Client: The target is KEOPS complex subunit Pcc1, from Halobacteriales.

Target sequence: MSRPHAATLVFDYADSTAARLVAASVEQELDDIEGDRTHATLTRSEASIEVRVTADDLTALRAGMNTWFSLVEVAESVAEV

Starting nanobody, numbered sequentially: QVQLVETGGGLVQTGGSLRLSCKASGRTISRYNMGWFRQAPGKERDFVAKIRAFDGSTTYADSVKGRFTISRDNASNMVYLLMNNLKPEDTAVYYCAAVRFRLLDDPDDKTYGYWGQGTQVTVSS

Folding the sequences together gives this model.
Amino acid sequence: MSRPHAATLVFDYADSTAARLVAASVEQELDDIEGDRTHATLTRSEASIEVRVTADDLTALRAGMNTWFSLVEVAESVAEV
Amino acid sequence: QVQLVETGGGLVQTGGSLRLSCKASGRTISRYNMGWFRQAPGKERDFVAKIRAFDGSTTYADSVKGRFTISRDNASNMVYLLMNNLKPEDTAVYYCAAVRFRLLDDPDDKTYGYWGQGTQVTVSS
């Protein structure tokens, strides 16, 4: 990947247990989302998760951010948090 | 997917009080950061107050600090703005807004994802 466009989305939770559960659920689905033009990494910090999205261009970046937002919402539903 | 509807605006005399309400539907707001913004005629939309999900921490614009109070009731899916000691410069359309995540590189958090239609507040002399 050349020097891509990037954004970091931060999702806050009530406590670190909730953040850990959501992170685990997101990680299980990570391979299904990775596309040719975008890449994302997940990190967890206390009661938050951070999703860093990188992409080849701004259009791909915006699309990747929307996709990851949707994935996190699904993970939150699955984790019941 | 979150719909926001503001109510409680109206005409009030200087020194008076109003309480604005924001009813959310479509999703519960328990995970959402909520805020109030206002726009006076011919001016840009200005931040008024916000309240974070989970820890309930609040932040206010300097111009309203000590006079306005934001609160939320997750059980009823409502957000409120209690406005005391109103002044003519508080005259504006007030908007409720919601956002689920924040951008690490944008500390102002001005990119709210969902907005209401607004409610007019007019403060007369």

Consultant: Every structure and binding outcome here comes from prediction, not measurement.

Client: The first design has R27E, F54N and L104F. Binder R27 grazes target E73, F54 rests on target D12, Y13 and A14, and L104 contacts target T8 and V10. Do the mutations leave binding intact?

Consultant: No, they severely impair predicted binding, and no reliable pose emerges. Losing the ring at 54 may contribute, but any of the three could be responsible. The starting nanobody remains the working design.

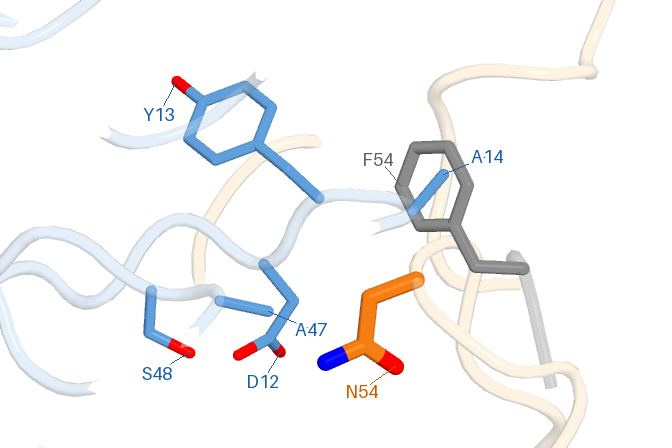
F54N near target D12, Y13 and A14, with the old side chain gray, the new one orange and target residues blue. Throughout, dashed lines are the polar contacts of just the one model drawn; the text goes by what most predictions agree on, which may be fewer bonds.

Client: Do F54G and L103S do anything to binding at all? F54 in CDR2 covers target D12 to A14, and L103 in CDR3 leans on target L9.

Consultant: Yes, they weaken predicted binding greatly, leaving no dependable pose. Both remove hydrophobic surface, which probably helps seat the binder.

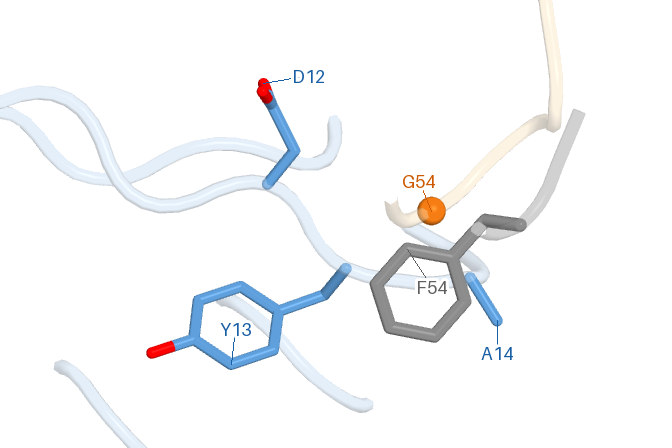
F54G beside target D12, Y13 and A14.

Client: How would R31H and F101W change engagement with the target? R31 forms a salt bridge with target E76, and touches target V81 while hydrogen-bonding to its backbone. F101 nestles against target L9, F11 and F69.

Consultant: Predicted engagement is about unchanged, so neither is kept. W101 contacts the same three residues, but H31 only brushes target V81. Binder R52 loses its salt bridge to target D12, and L103 its contact with target L9. The hydrophobic patch seems to accept a larger ring, though gains and losses may cancel.

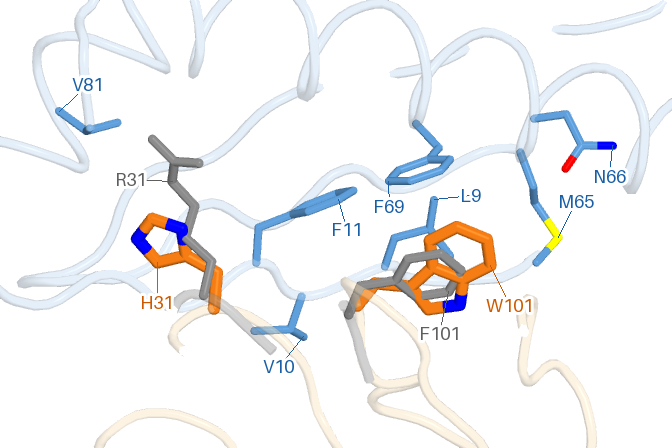
F101W and R31H with target L9, F11, F69 and V81.

Client: Do R31K and D105E leave binding intact? R31 holds target E76 and V81, while D105 has no stable partner.

Consultant: Yes, and they improve predicted binding, making this the working design. K31 touches target E76 without the salt bridge and keeps the bond to V81. E105 lies against target A7 and T8, hydrogen-bonding to T8's backbone and side chain. Glutamate's extra carbon plausibly supplies the reach, although its effect isn't isolated.

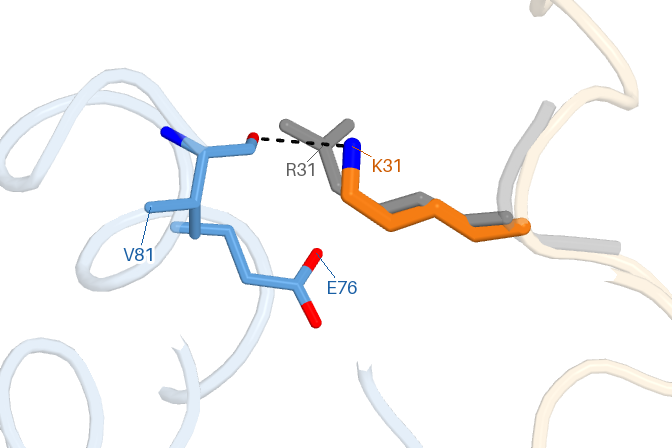
R31K beside target E76 and V81.

Client: Do Y32R and R100Y affect binding at all? Y32 skims target E73. R100 lies across target F11 and F69, bonds to D12's backbone and pairs with E76.

Consultant: Yes, predicted binding is far weaker, with no trustworthy pose. Arginine offers both a hydrocarbon stem and a positive tip, and tyrosine at 100 probably cannot fill both roles. Y32R may also hurt.

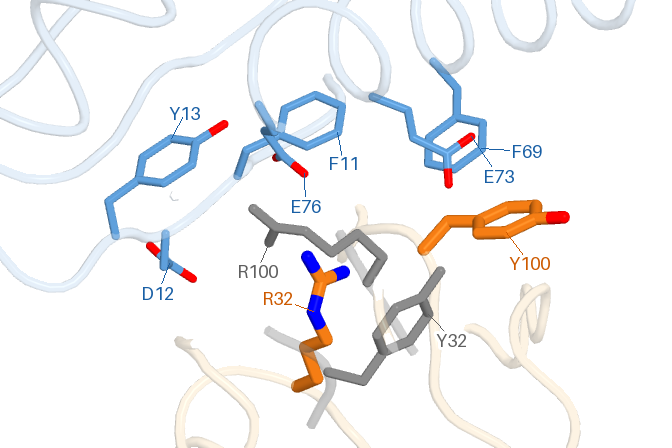
R100Y and Y32R among target F11, D12, F69, E73 and E76.

Client: How would K31L and R102P change engagement? K31 contacts target E76 and V81. R102 lies on target V10, shares a backbone hydrogen bond with it, and forms a salt bridge with target D12.

Consultant: They sharply weaken modelled engagement, and the pose is uncertain. Proline lacks a backbone amide hydrogen, so it likely disrupts pairing with the target strand. Leucine also removes a positive charge near target E76.

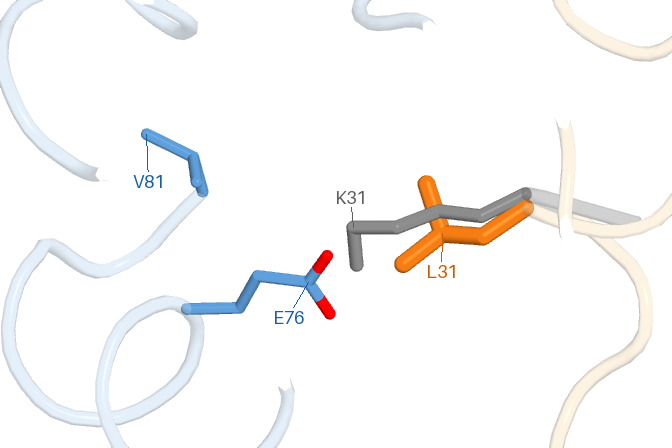
K31L laid onto the earlier design's pose, beside target E76 and V81.

Client: Does binding survive K31R and K110F? K31 touches target E76 and bonds to V81, while K110 has no lasting target contact.

Consultant: Yes, and it is predicted to improve, so both join the working design. R31 recovers the salt bridge to target E76 and the packing against V81, while F110 stays off the target. Arginine's broad charged tip is the likelier explanation, but F110 could act indirectly.

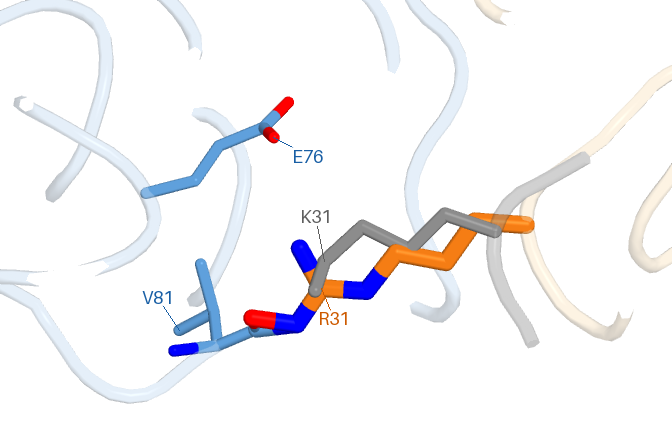
K31R beside target E76 and V81.

Client: Do R27A and Y112R do anything to binding? In the working design, R27 has a salt bridge to target E73, and Y112 rests on target M65.

Consultant: Not really, they are predicted to be neutral and aren't carried forward. A27 loses contact, while R112 still meets target M65. Binder R31 and R100 each shed a contact, and R52 gains packing with target D12. The bridge from position 27 appears dispensable here.

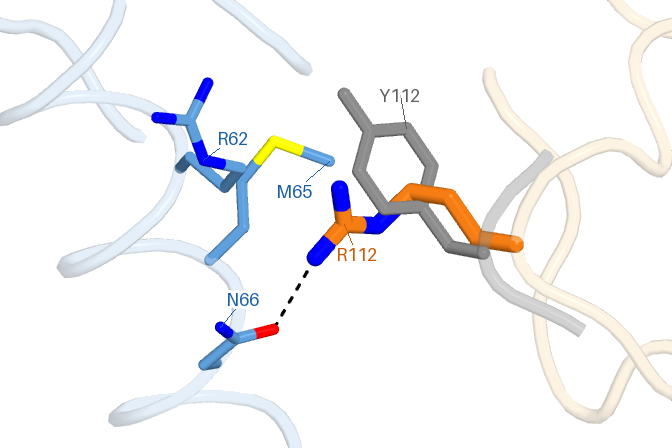
Y112R near target R62, M65 and N66.

Client: How would F101G and Y112G alter engagement? F101 sits against target L9, F11 and F69, and Y112 against target M65.

Consultant: Predicted engagement is much weaker. Both glycines merely graze the target, and binder V99 replaces R100 against target F69. Uncovering the hydrophobic patch is probably costly, and two glycines may also loosen CDR3.

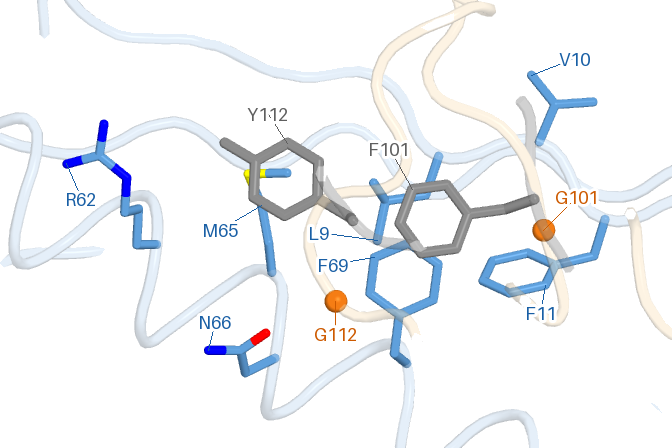
F101G and Y112G with target L9, F11, M65 and F69.

Client: Do F101Y, R102T and L104V leave binding intact? F101 covers that same patch, R102 contacts target V10 and D12, and L104 contacts target T8 and V10.

Consultant: Yes, and predicted binding improves, so this becomes the working design. Y101 keeps the patch covered, and T102 and V104 retain backbone bonds to target V10 and T8. Their packing on V10 disappears, as do position 102's salt bridge and binder Y112's contact with target M65. Contacts don't explain the gain, but beta-branched threonine and valine may favor the extended shape that strand pairing needs.

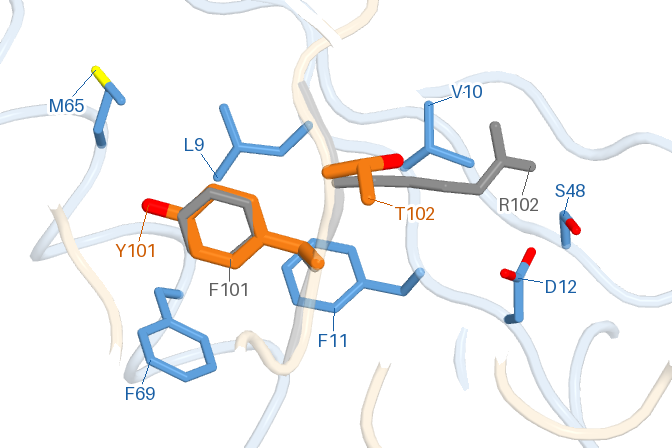
F101Y and R102T with target L9, V10, F11, D12 and F69.

Client: Do F54Y and L103W make any difference to binding? F54 lies over target D12 to A14, and L103 touches target L9.

Consultant: Yes, they weaken it greatly in the prediction. Yet Y54 keeps its partners, W103 reaches target A7, L9 and M65, and binder Y112 returns to M65. The contacts offer no clear cause; perhaps the added bulk or hydroxyl fits poorly.

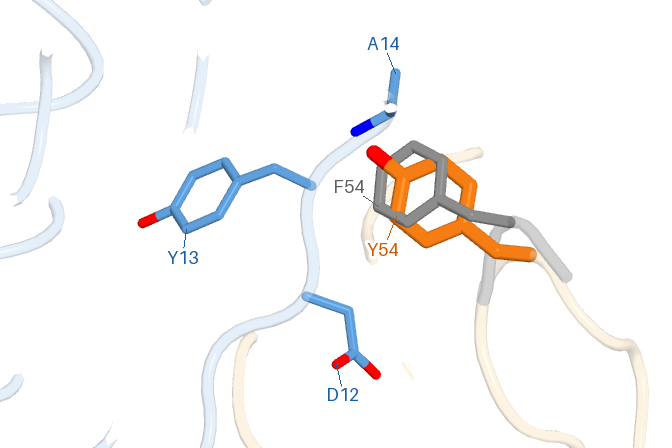
F54Y beside target D12, Y13 and A14.

Client: How would R27K and E105L change engagement? R27 pairs with target E73, while E105 touches target A7 and hydrogen-bonds to T8.

Consultant: Computed engagement falls steeply. K27 preserves the salt bridge, but L105 loses steady contact, and binder Y112 settling against target R62 and M65 doesn't compensate. Leucine's side chain cannot hydrogen-bond, which makes E105L the likelier cause.

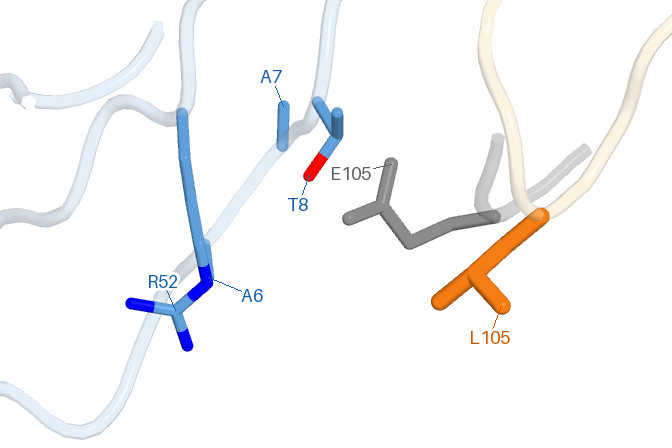
E105L near target A6, A7 and T8.

Client: Do R31M and N33Y leave binding intact? R31 bonds to target E76 and V81, and N33 only brushes target D12.

Consultant: No, they badly impair predicted binding, and no convincing pose remains. Methionine cannot form the salt bridge, and tyrosine may crowd target D12, but the two effects can't be separated.

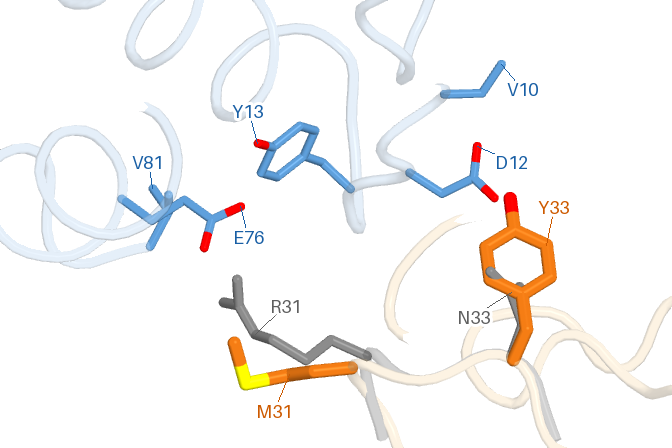
R31M and N33Y laid onto the earlier design's pose, near target D12, E76 and V81.

Client: Do Y101T, T102I and L103Y do anything to binding? Y101 covers target L9, F11 and F69, T102 pairs with target V10's backbone, and L103 meets target L9.

Consultant: Yes, predicted binding is far weaker, without a reliable pose. Threonine is probably too small for the patch, and tyrosine may be too large at 103.

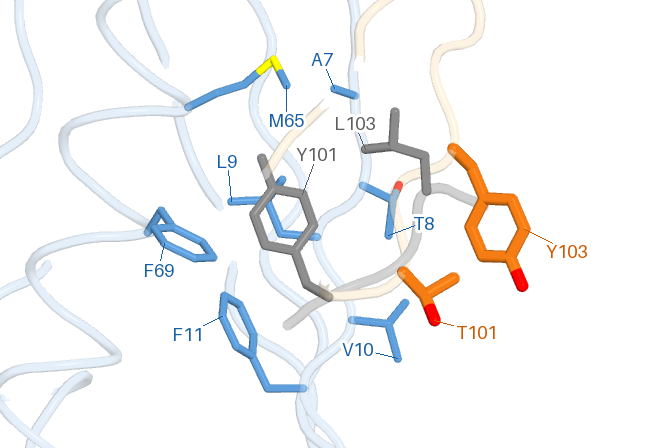
Y101T and L103Y with target L9, F11, M65 and F69.

Client: What would R31N, T102R and D109E do to engagement? R31 holds target E76 and V81, T102 bonds to target V10, and D109 has no regular partner.

Consultant: They are predicted to weaken it greatly. N31 only grazes target V81, and E109 stays unengaged. R102 regains packing on target V10 and the bridge to D12, while binder Y32 and Y114 pick up target E73 and F69. Losing R31's bonds may outweigh all that, or arginine may suit 102 less than threonine does.

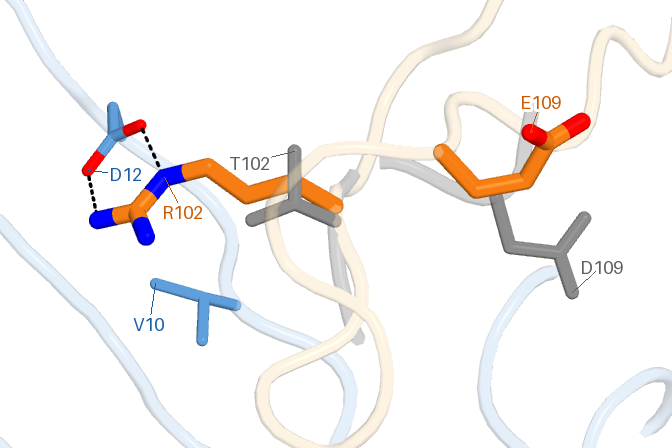
T102R and D109E with target V10 and D12.

Client: Does binding hold up with F54S and R100S? F54 covers target D12 to A14, and R100 contacts target F11, D12, F69 and E76.

Consultant: No, predicted binding is impaired. S54 loses contact, S100 just hydrogen-bonds to target E73, and binder R52 loses its bridge to target D12. Serines seem too short here, though new contacts from binder R31 to target D12 and Y13, and from Y32 to target E73, may cushion the loss.

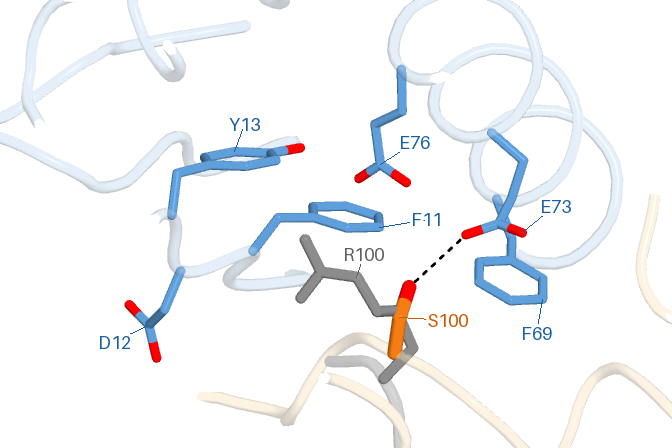
R100S among target F11, D12, F69, E73 and E76.

Client: Do L103V and E105Y affect binding at all? L103 rests on target L9, and E105 engages target A7 and T8.

Consultant: Yes, they weaken modelled binding severely. Both new residues make only glancing contact. Valine likely falls short of target L9, and tyrosine doesn't reproduce glutamate's hydrogen bonds to target T8.

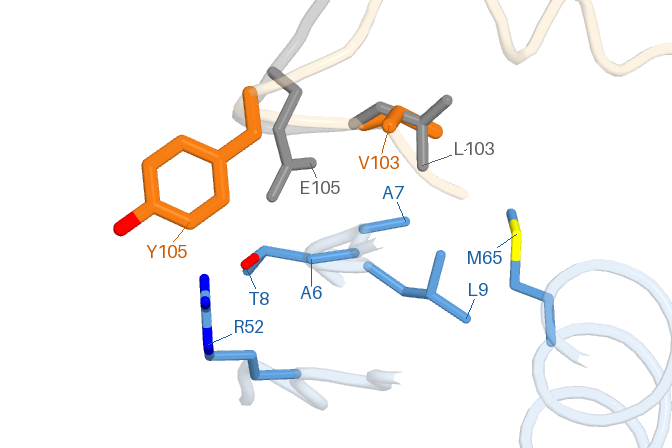
E105Y and L103V near target A7, T8 and L9.

Client: How would F54I and T102R change engagement? F54 spans target D12, Y13 and A14, and T102 pairs with target V10.

Consultant: Predicted engagement drops sharply. I54 no longer reaches target A14, although R102 restores its bridge to target D12, and binder Y32 and Y112 gain contacts. A flat ring may fit this loop better than a branched chain, but T102R could share the blame.

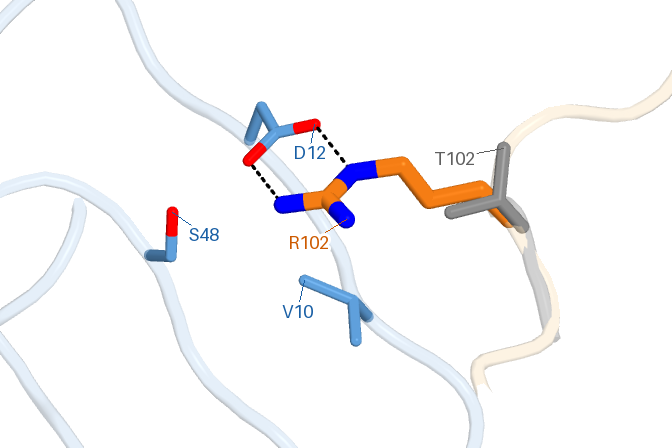
T102R near target V10, D12 and S48.

Client: Do Y101G, T102R and E105D leave binding intact? Y101 covers target L9, F11 and F69, T102 bonds to target V10, and E105 holds target A7 and T8.

Consultant: No, predicted binding is far worse. The pose shifts, G101 hardly meets the target, D105 loses contact, and binder R31 loses its bridge to target E76. New contacts, including R102's bridge to target D12, don't make up for it. The missing ring and shorter acid are plausible causes.

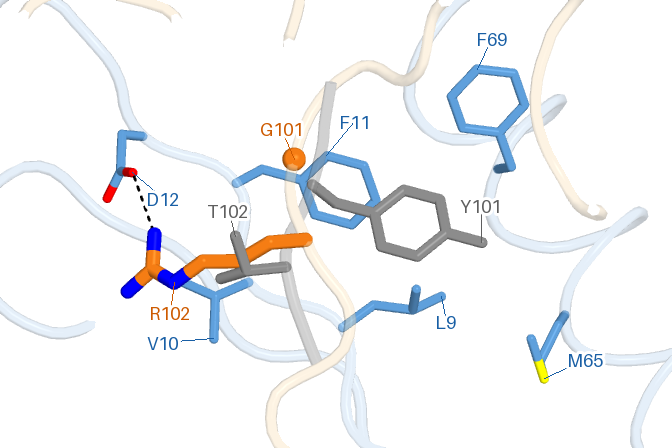
T102R and Y101G with target L9, V10, F11, D12 and F69.

Client: Which design comes out best overall?

Consultant: The one carrying F101Y, R102T, L104V, D105E and K110F, with R31 restored. It is predicted to bind far better than the start, with a confidently modelled interface.

Final sequence: QVQLVETGGGLVQTGGSLRLSCKASGRTISRYNMGWFRQAPGKERDFVAKIRAFDGSTTYADSVKGRFTISRDNASNMVYLLMNNLKPEDTAVYYCAAVRYTLVEDPDDFTYGYWGQGTQVTVSS

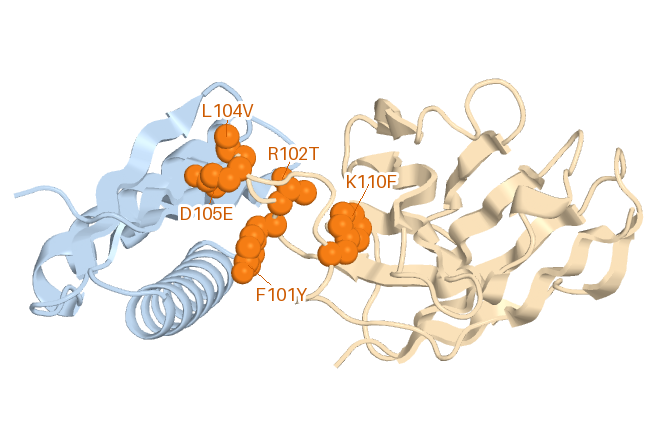
The final complex, with the target pale blue, the binder pale orange and side chains that differ from the start as orange spheres.

Client: So what does this target want from a binder?

Consultant: The predictions favor a CDR3 that pairs backbone to backbone with target T8 and V10, with compact, beta-branched residues at binder positions 102 and 104. They favor an aromatic ring at 101 over target L9, F11 and F69, leucine at 103 against target L9, and glutamate at 105, long enough to hydrogen-bond to target T8.

Around that core, they favor phenylalanine at 54 over target D12 to A14, and arginines facing the target's acids: binder R31 and R100 at E76, and binder R52 at D12. Binder R27's bridge to target E73 looks less important.

They disfavor designs with small residues at 101, proline at 102, bulky rings at 103, or replacements for F54, R100 or E105. Extra contacts alone are no guide, since every design restoring R102's salt bridge fares much worse. Because the mutations come in groups, each preference at a single position remains an inference.